# Reading a thioredoxin-fold surface through a small helical binder

## How the starting design sits

What is being bound, and by what? The target is a thioredoxin family protein from Peribacillus. Proteins of this family typically carry a redox-active Trp-Cys-X-X-Cys motif, and here that motif lies within the surface the binder covers. The binder is a 77-residue helical minibinder. Every structure and every verdict below comes from a computer's prediction; nothing here was measured at the bench.

Target sequence: MKQVKTEQEYLEQISHDEPTIGIFTTIWCPGCKRLGMFIDEVTEEHQDKQWFKIDRDEFPKISDKQGVMGIPSLLVFKNGEKLAHLHSANAKTAEAVKDFFNKL

Starting binder sequence: SRELREYLDDLAEVLENPFGGNEEEAEEFLMNTFIHFMRRVFPRIRNRRFLRRLFRRELRRRGGDHSAMVRFMRRLL

Modelled complex:
Amino acid sequence: MKQVKTEQEYLEQISHDEPTIGIFTTIWCPGCKRLGMFIDEVTEEHQDKQWFKIDRDEFPKISDKQGVMGIPSLLVFKNGEKLAHLHSANAKTAEAVKDFFNKL
Amino acid sequence: SRELREYLDDLAEVLENPFGGNEEEAEEFLMNTFIHFMRRVFPRIRNRRFLRRLFRRELRRRGGDHSAMVRFMRRLL
């Protein structure tokens, strides 16, 4: 999974015609550690989608614009627009994340 | 703050199981999350070396008990 390092990379990722998943994290994030224990199960079922990670604190303006408050947050983008937002409180199990994607 | 309470709840949960019993790895993670937490709660305390020493002292006072350390952090909110 690619880590976005620049705003240009972020803009490229969210501009895809097909749904692209952005995971907003920080360094030293317990919830992100938990996510990492099960997220491979989810990404393997959704290999038809593109995935990227972005640091909320390194990109505060992007994160604020997208309404990212808690971490981790999973956002779905298509053609430069946010289609869906899984808030951190709902990103605690593989089942919850899979259910989120199944409703898209 | 609600975000910091969620952060500590997640920390307590992660420390219970996910390191496969590797206490050294768990303690290192706890130390780094402590430093991050302290910088958020007390923004004027930036010095990493000081915060590492504080972590080790406070953990030692609690007999190396990670759960007690998280409870200490909660009391700072």
């Amino acid at each position: 999974m690619k880590q976005v390092k620049t705003e240009q990379e972020y803009l490229e990722q969210i501009s895809h015609d097909e749904p692209t998943i952005g995971i907003f994290t920080t360094i030293w994030c317990p919830g992100c550690k938990r996510l990492g224990m099960f997220i491979d199960e989810v990404t393997e079922e959704h290999q038809d989608k593109q995935w990227f990670k972005i640091d909320r604190d390194e990109f505060p303006k992007i994160s604020d614009k997208q309404g990212v408050m808690g971490i981790p947050s999973l956002l779905v983008f298509k053609n430069g627009e946010k289609l869906a937002h899984l808030h951190s409180a709902n990103a605690k199990t593989a089942e919850a994340v899979k259910d989120f994607f199944n409703k898209l | 703050s609600r975000e910091l309470r969620e952060y500590l709840d997640d920390l307590a949960e992660v420390l219970e199981n996910p390191f496969g019993g590797n206490e050294e790895e768990a303690e290192e993670f706890l130390m780094n999350t402590f430093i991050h937490f302290m910088r958020r709660v007390f923004p004027r305390i930036r010095n990493r070396r000081f915060l590492r020493r504080l972590f080790r002292r406070e953990l030692r006072r609690r007999g190396g008990d990670h759960s007690a350390m998280v409870r200490f952090m909660r009391r700072l909110l």

Where do the two meet? Helix 1 and helix 2 of the binder lie over the target's Trp28, Pro30, Lys33 and Arg34. From helix 1, Tyr7 hydrogen-bonds to the backbone of the target's Trp28 and rests on its Pro30. Asp10 and Glu13 form salt bridges with the target's Arg34, while Leu11 and Val14 add greasy contact with its Pro30. From helix 2, Phe29 covers the target's Trp28, Pro30 and Lys33, Asn32 and Thr33 touch its Trp28, and Glu25 pairs with its Lys33. At the edges, the binder's Glu3 pairs with the target's Arg56, and Arg40 sits uncomfortably close to that same positive charge.

This design is the first baseline. Each edit is tried on the current baseline, which changes only when a variant is predicted to be better.

## Around Pro30: the loop and the two helices

What happens when the aromatic ring in the loop after helix 1 becomes a smaller, more polar one, F19H? Computed binding stays about level, and the baseline is kept. Phe19 lies against the target's Lys33; His19 has only a slight contact with the target's Met37. The binder's Glu25 also loses its salt bridge with Lys33. Since these losses cost little in the prediction, the Phe19 contact is probably not a major support.

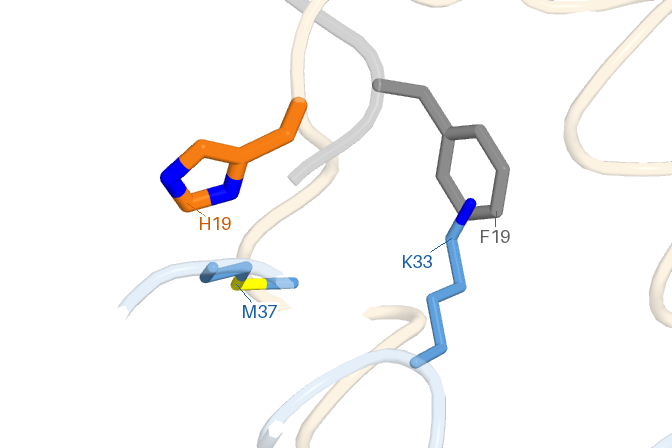
Close-up of F19H, with the old side chain in gray, the new one in orange and the target's Lys33 and Met37 in blue. Dashes in these pictures mark polar contacts in a single prediction; some don't hold up in repeat predictions, and the text doesn't count them.

Could a large aromatic side chain replace the acid in the middle of helix 1, D10W? Predicted binding is far weaker, so Asp10 stays. Asp10 touches the target's Pro30 and Gly31 and forms a salt bridge with its Arg34. The model finds no dependable placement for the variant, so Trp10's own contacts cannot be read. A likely reason for the drop is that Trp has no negative charge to offer Arg34.

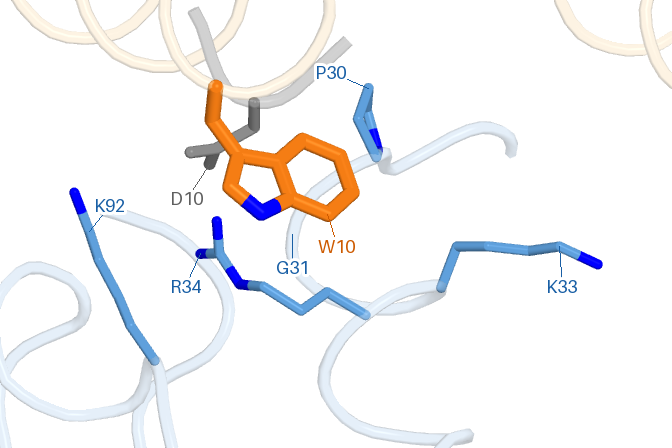
Close-up of D10W, laid onto the earlier design's pose, with the target's Pro30, Gly31, Lys33, Arg34 and Lys92.

On helix 2, how does a bulkier, fully hydrophobic side chain fare in place of threonine, T33L? It is expected to reduce affinity, and the baseline remains unchanged. Thr33 rests against the target's Trp28 and Pro30. With Leu33 the predicted complex is too uncertain to show which contacts replace these. Leucine's extra size may be hard to fit here, though the contacts alone cannot confirm it.

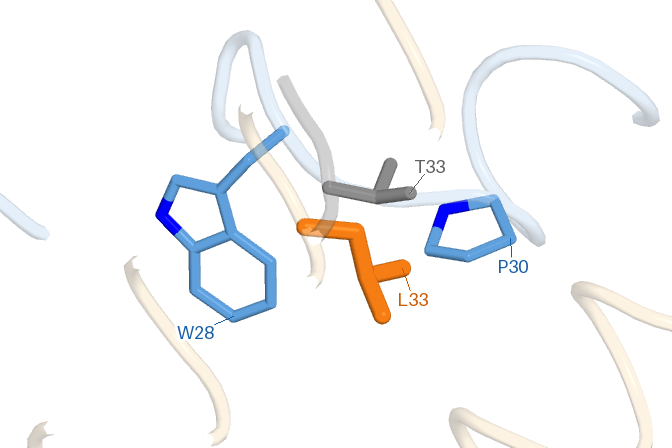
Close-up of T33L, with the target's Trp28 and Pro30.

And if the leucine beside Pro30 becomes a flat aromatic ring, L11F? A large predicted loss follows, and Leu11 is retained. Leu11 makes a hydrophobic contact with the target's Pro30. Phe11 is hydrophobic too, yet the variant yields no reliable pose. That suggests the problem is the ring's size or shape rather than its polarity.

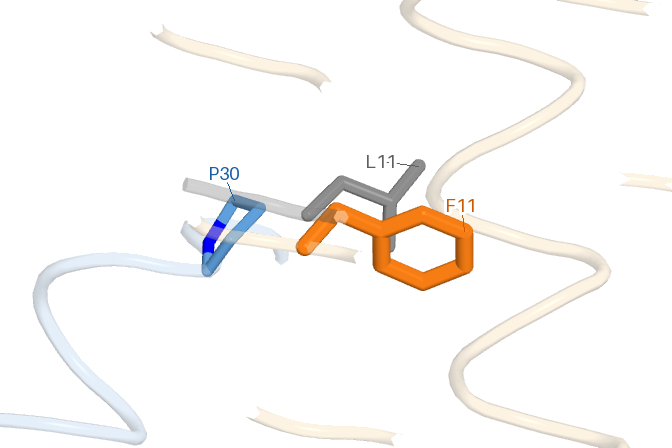
Close-up of L11F, with the target's Pro30.

## Arg34 and the hydrophobic patch

What does one extra carbon do to the acid facing Arg34, D10E? It is expected to enhance affinity, so Glu10 joins the baseline. Glu10 keeps the salt bridge with the target's Arg34 and the contact with its Pro30, but not the one with Gly31. The binder also shifts: Phe29 now reaches the target's Cys29, Asn32 moves from its Trp28 to its Ile27, and His36 meets Trp28. In exchange, Glu6 loses its hydrogen bond to the target's Ser88, and Thr33 loses Pro30. Keeping the charge on a longer side chain probably suits this spot, although the shift makes it hard to say which contact matters most.

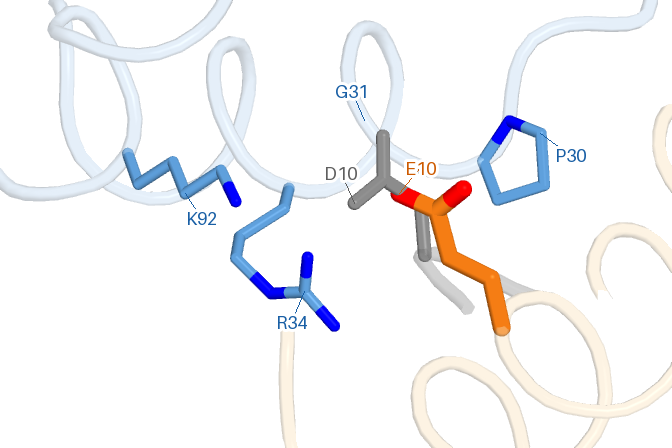
Close-up of D10E, with the target's Pro30, Gly31, Arg34 and Lys92.

Does a slightly larger aliphatic side chain work one helical turn further on, V14L? Computed binding goes down sharply, and Val14 stays. Val14 sits against the target's Pro30 and Lys33. The model cannot place the Leu14 variant with confidence, so its new contacts are unknown. Both side chains are hydrophobic, which makes leucine's added bulk the likelier difficulty.

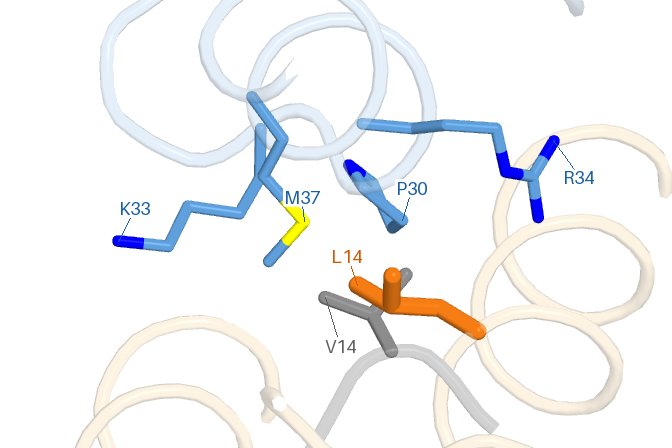
Close-up of V14L, with the target's Pro30, Lys33, Arg34 and Met37.

How does the central phenylalanine of helix 2 respond to gaining a hydroxyl, F29Y? The variant is predicted to bind far more weakly, and Phe29 is kept. In the baseline, Phe29 spans the target's Trp28, Cys29, Pro30 and Lys33. No trustworthy arrangement emerges for Tyr29. The two side chains differ only by the hydroxyl, so that polar group is probably unwelcome in this largely hydrophobic contact.

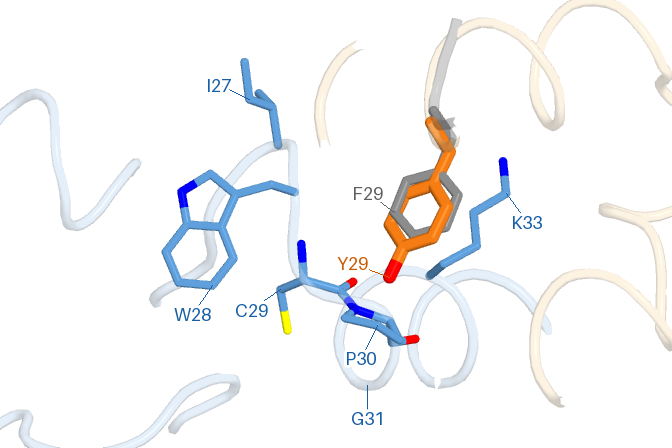
Close-up of F29Y, laid onto the earlier design's pose, with the target's Ile27, Trp28, Cys29, Pro30, Gly31 and Lys33.

With Glu10 now in place and the binder shifted, how does the aromatic ring at position 11 fare, L11F again? The edit is once more expected to hurt badly, and the baseline keeps Leu11. Its contact is still with the target's Pro30, and Phe11 still gives no pose worth interpreting. The same large drop on two baselines strengthens the inference that a ring is poorly accommodated here.

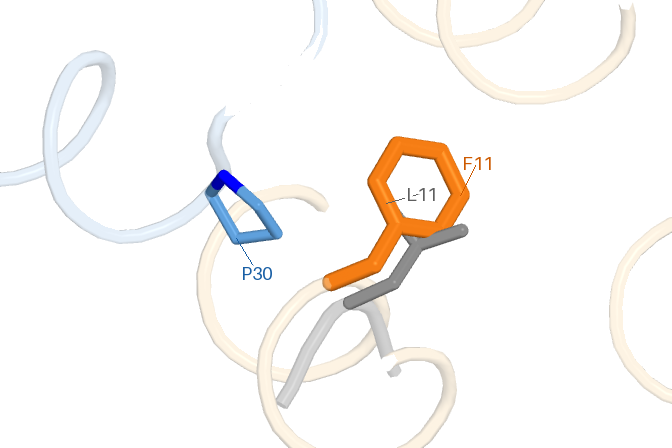
Close-up of L11F on the later baseline, laid onto the earlier design's pose, with the target's Pro30.

## Trp28 and Ile27 beneath helix 2

What if threonine is trimmed to a single methyl group, T33A? Predicted binding is stronger, and Ala33 is carried forward. Thr33 rests against the target's Trp28, whereas Ala33 only grazes it. A gain despite less contact is not something the contact list explains. Taken with the weaker prediction for Leu33, it hints that a small side chain fits better between helix 2 and Trp28.

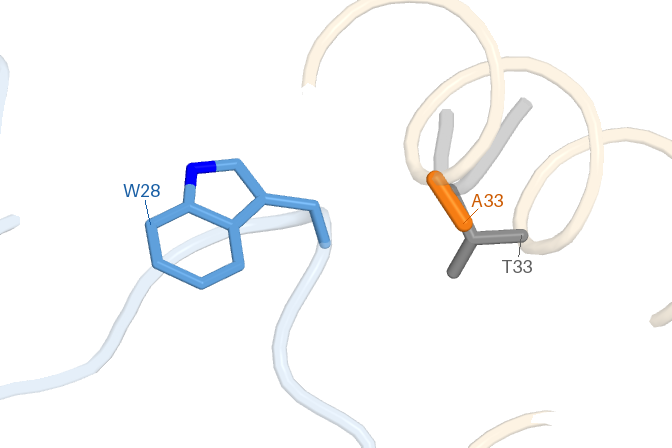
Close-up of T33A, with the target's Trp28.

Next door, can a large aromatic side chain replace asparagine, N32Y? The edit brings a predicted loss, and Asn32 stays. Asn32 touches the target's Ile27; Tyr32 touches both Ile27 and Trp28. The binder's Glu10 even gains a hydrogen bond to the backbone of the target's Gly31, while Glu25 loses its salt bridge with Lys33. The contacts do not account for the weaker prediction, a reminder that more contact need not mean better binding.

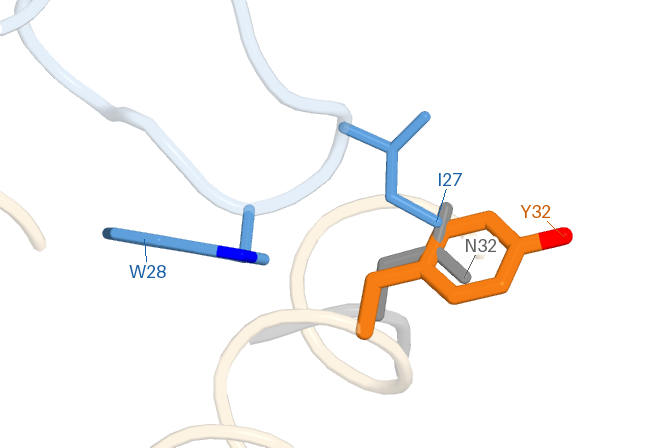
Close-up of N32Y, with the target's Ile27 and Trp28.

## Lys33 and Met37 at the end of helix 1

What does a branched hydrophobic side chain do in place of the proline closing helix 1, P18V? It is expected to help, and Val18 enters the baseline. Pro18 has little contact with the target's Met37, but Val18 lies firmly against both Met37 and Lys33. The salt bridge between the binder's Glu25 and the target's Lys33 disappears. The added hydrophobic contact is a plausible source of the gain, and seems to outweigh that lost pairing.

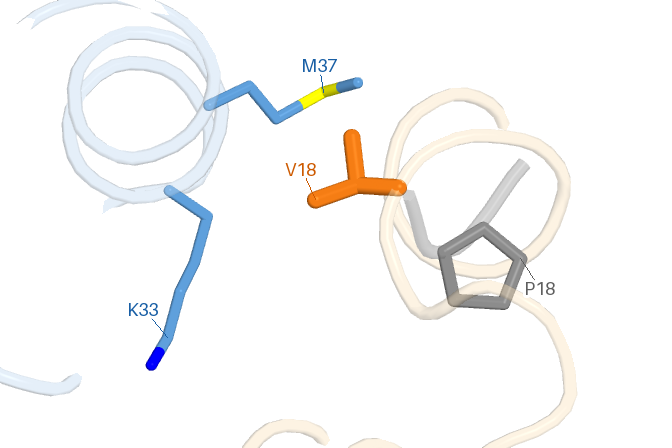
Close-up of P18V, with the target's Lys33 and Met37.

Would a long, flexible side chain do at position 14, V14M? Computed binding falls heavily, and Val14 remains. Met14 touches the same target residues as Val14, Pro30 and Lys33, and the binder's Glu25 regains its salt bridge with Lys33. Phe29 does lose contact with the target's Ile27. Because the direct contacts look preserved, they do not explain the size of the drop; as with Leu14, extra bulk is a reasonable suspect.

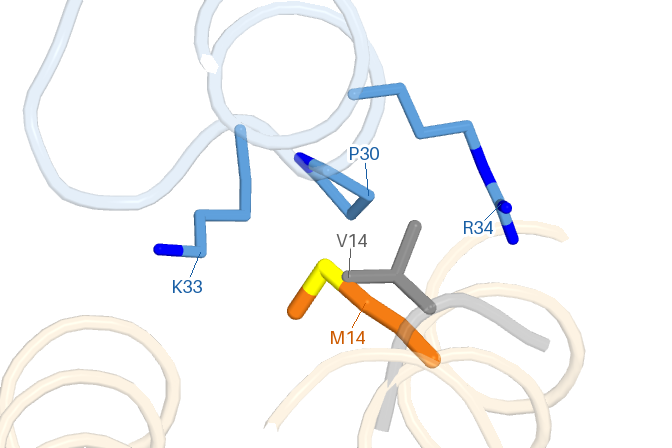
Close-up of V14M, with the target's Pro30, Lys33 and Arg34.

## The far helix, and helix 1 once more

Does it matter what sits on helix 4, away from the target, F72Y? Predicted affinity is essentially unchanged, and the baseline keeps Phe72. Neither Phe72 nor Tyr72 makes a steady contact with the target. An edit with no direct role at the interface would be expected to have little effect, and that fits the result.

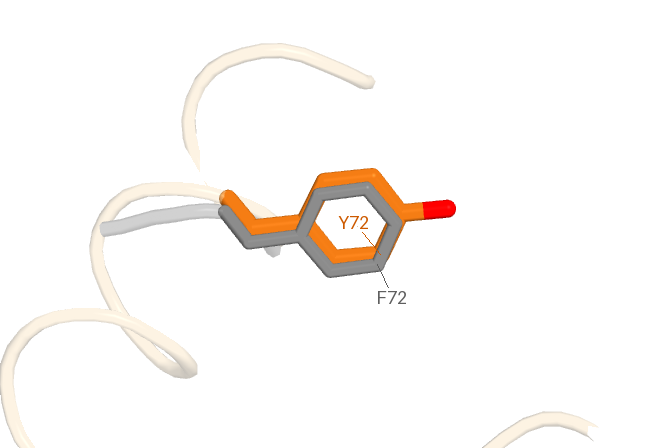
Close-up of F72Y, where no target residue is close enough to be drawn.

Can a full aromatic ring take the place of valine on helix 1, V14F? The prediction is much weaker binding, and Val14 holds its position. Phe14 keeps the contacts with the target's Pro30 and Lys33 and adds its Arg34. Around it, however, the binder's Glu13 loses its salt bridge with Arg34, Val18 loses Lys33 and Phe29 loses Ile27. The larger ring may be displacing its neighbours, at a price its own extra contact does not cover.

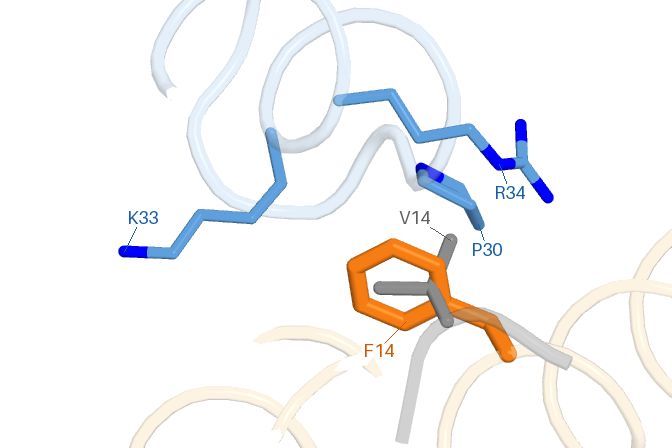
Close-up of V14F, with the target's Pro30, Lys33 and Arg34.

At the end of helix 1, what if the new valine gives way to an acid, V18D? Computed binding is about equal, so Val18 is kept. Asp18 forms a salt bridge with the target's Arg34 and still touches its Met37, but gives up Lys33. The binder's Glu25 regains its pairing with Lys33, while Phe29 loses Ile27. Charge attraction apparently compensates here for the lost hydrophobic contact.

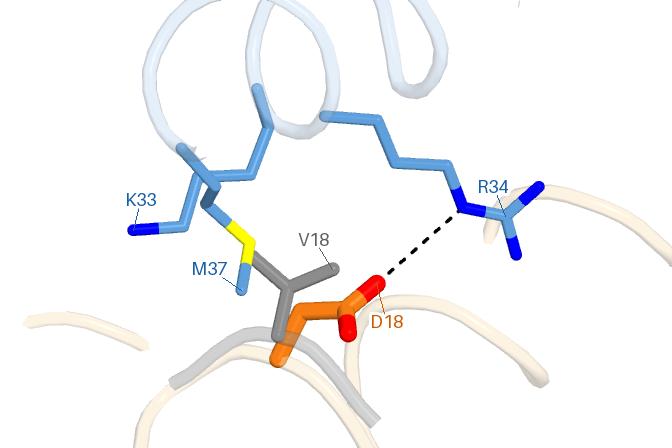
Close-up of V18D, with the target's Lys33, Arg34 and Met37.

Finally, how much rests on the hydroxyl near the start of helix 1, Y7F? Removing it is expected to reduce affinity, and Tyr7 stays. Phe7 still lies against the target's Trp28 and Pro30, but the hydrogen bond to the backbone of Trp28 is gone. Glu25's salt bridge with Lys33 returns without rescuing the prediction. The lost hydrogen bond is the most direct explanation.

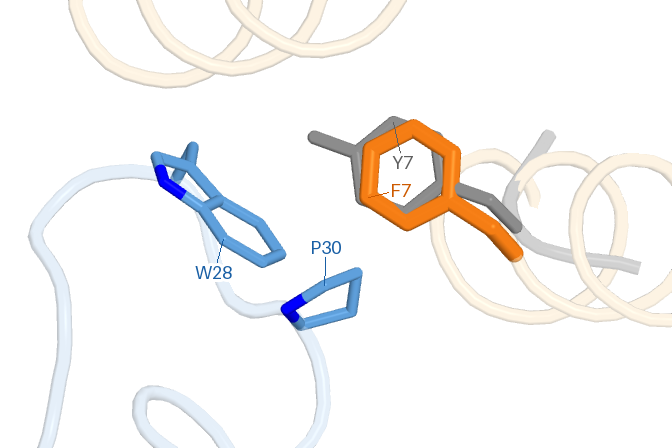
Close-up of Y7F, with the target's Trp28 and Pro30.

## The complex as a whole

Which design comes out best? It is the baseline carrying D10E + T33A + P18V, and its predicted binding is far stronger than the starting design's. Each of the three edits brought a predicted gain when added on its own to the baseline of the moment. The modelled interface is confident, though real binding remains untested.

Final binder sequence: SRELREYLDELAEVLENVFGGNEEEAEEFLMNAFIHFMRRVFPRIRNRRFLRRLFRRELRRRGGDHSAMVRFMRRLL

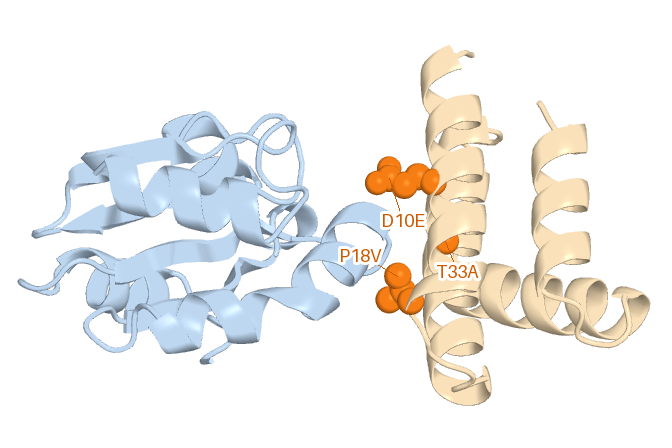
The whole final complex, with the target in pale blue, the binder in pale orange and the side chains that differ from the start as orange spheres.

## What this target wants from a binder

Which positions carry the interface? The predictions point to binder residues 7, 10, 11, 14 and 29, gathered around the target's Trp28, Pro30, Lys33 and Arg34.

What does each seem to need? Position 7 favors tyrosine, whose ring and hydroxyl both contribute. Position 10 favors an acid facing Arg34, with glutamate predicted better than aspartate. Position 11 favors leucine over phenylalanine, and position 14 favors compact valine over leucine, methionine or phenylalanine. Position 29 favors phenylalanine without a hydroxyl. Position 33 favors alanine, and position 32 prefers asparagine to tyrosine.

Where is there freedom? Position 18 gains from valine over proline, and aspartate does about as well as valine. Positions 19 and 72 tolerated the single edit tried at each.

What do the predictions advise against? Chiefly, adding bulk along helix 1 at positions 11 and 14, giving up the acid at position 10, and putting a polar group on the ring at position 29. They also caution against counting contacts: the Glu25 salt bridge with Lys33 comes and goes without tracking the outcome, and some variants that keep or add contacts are still predicted to bind more weakly.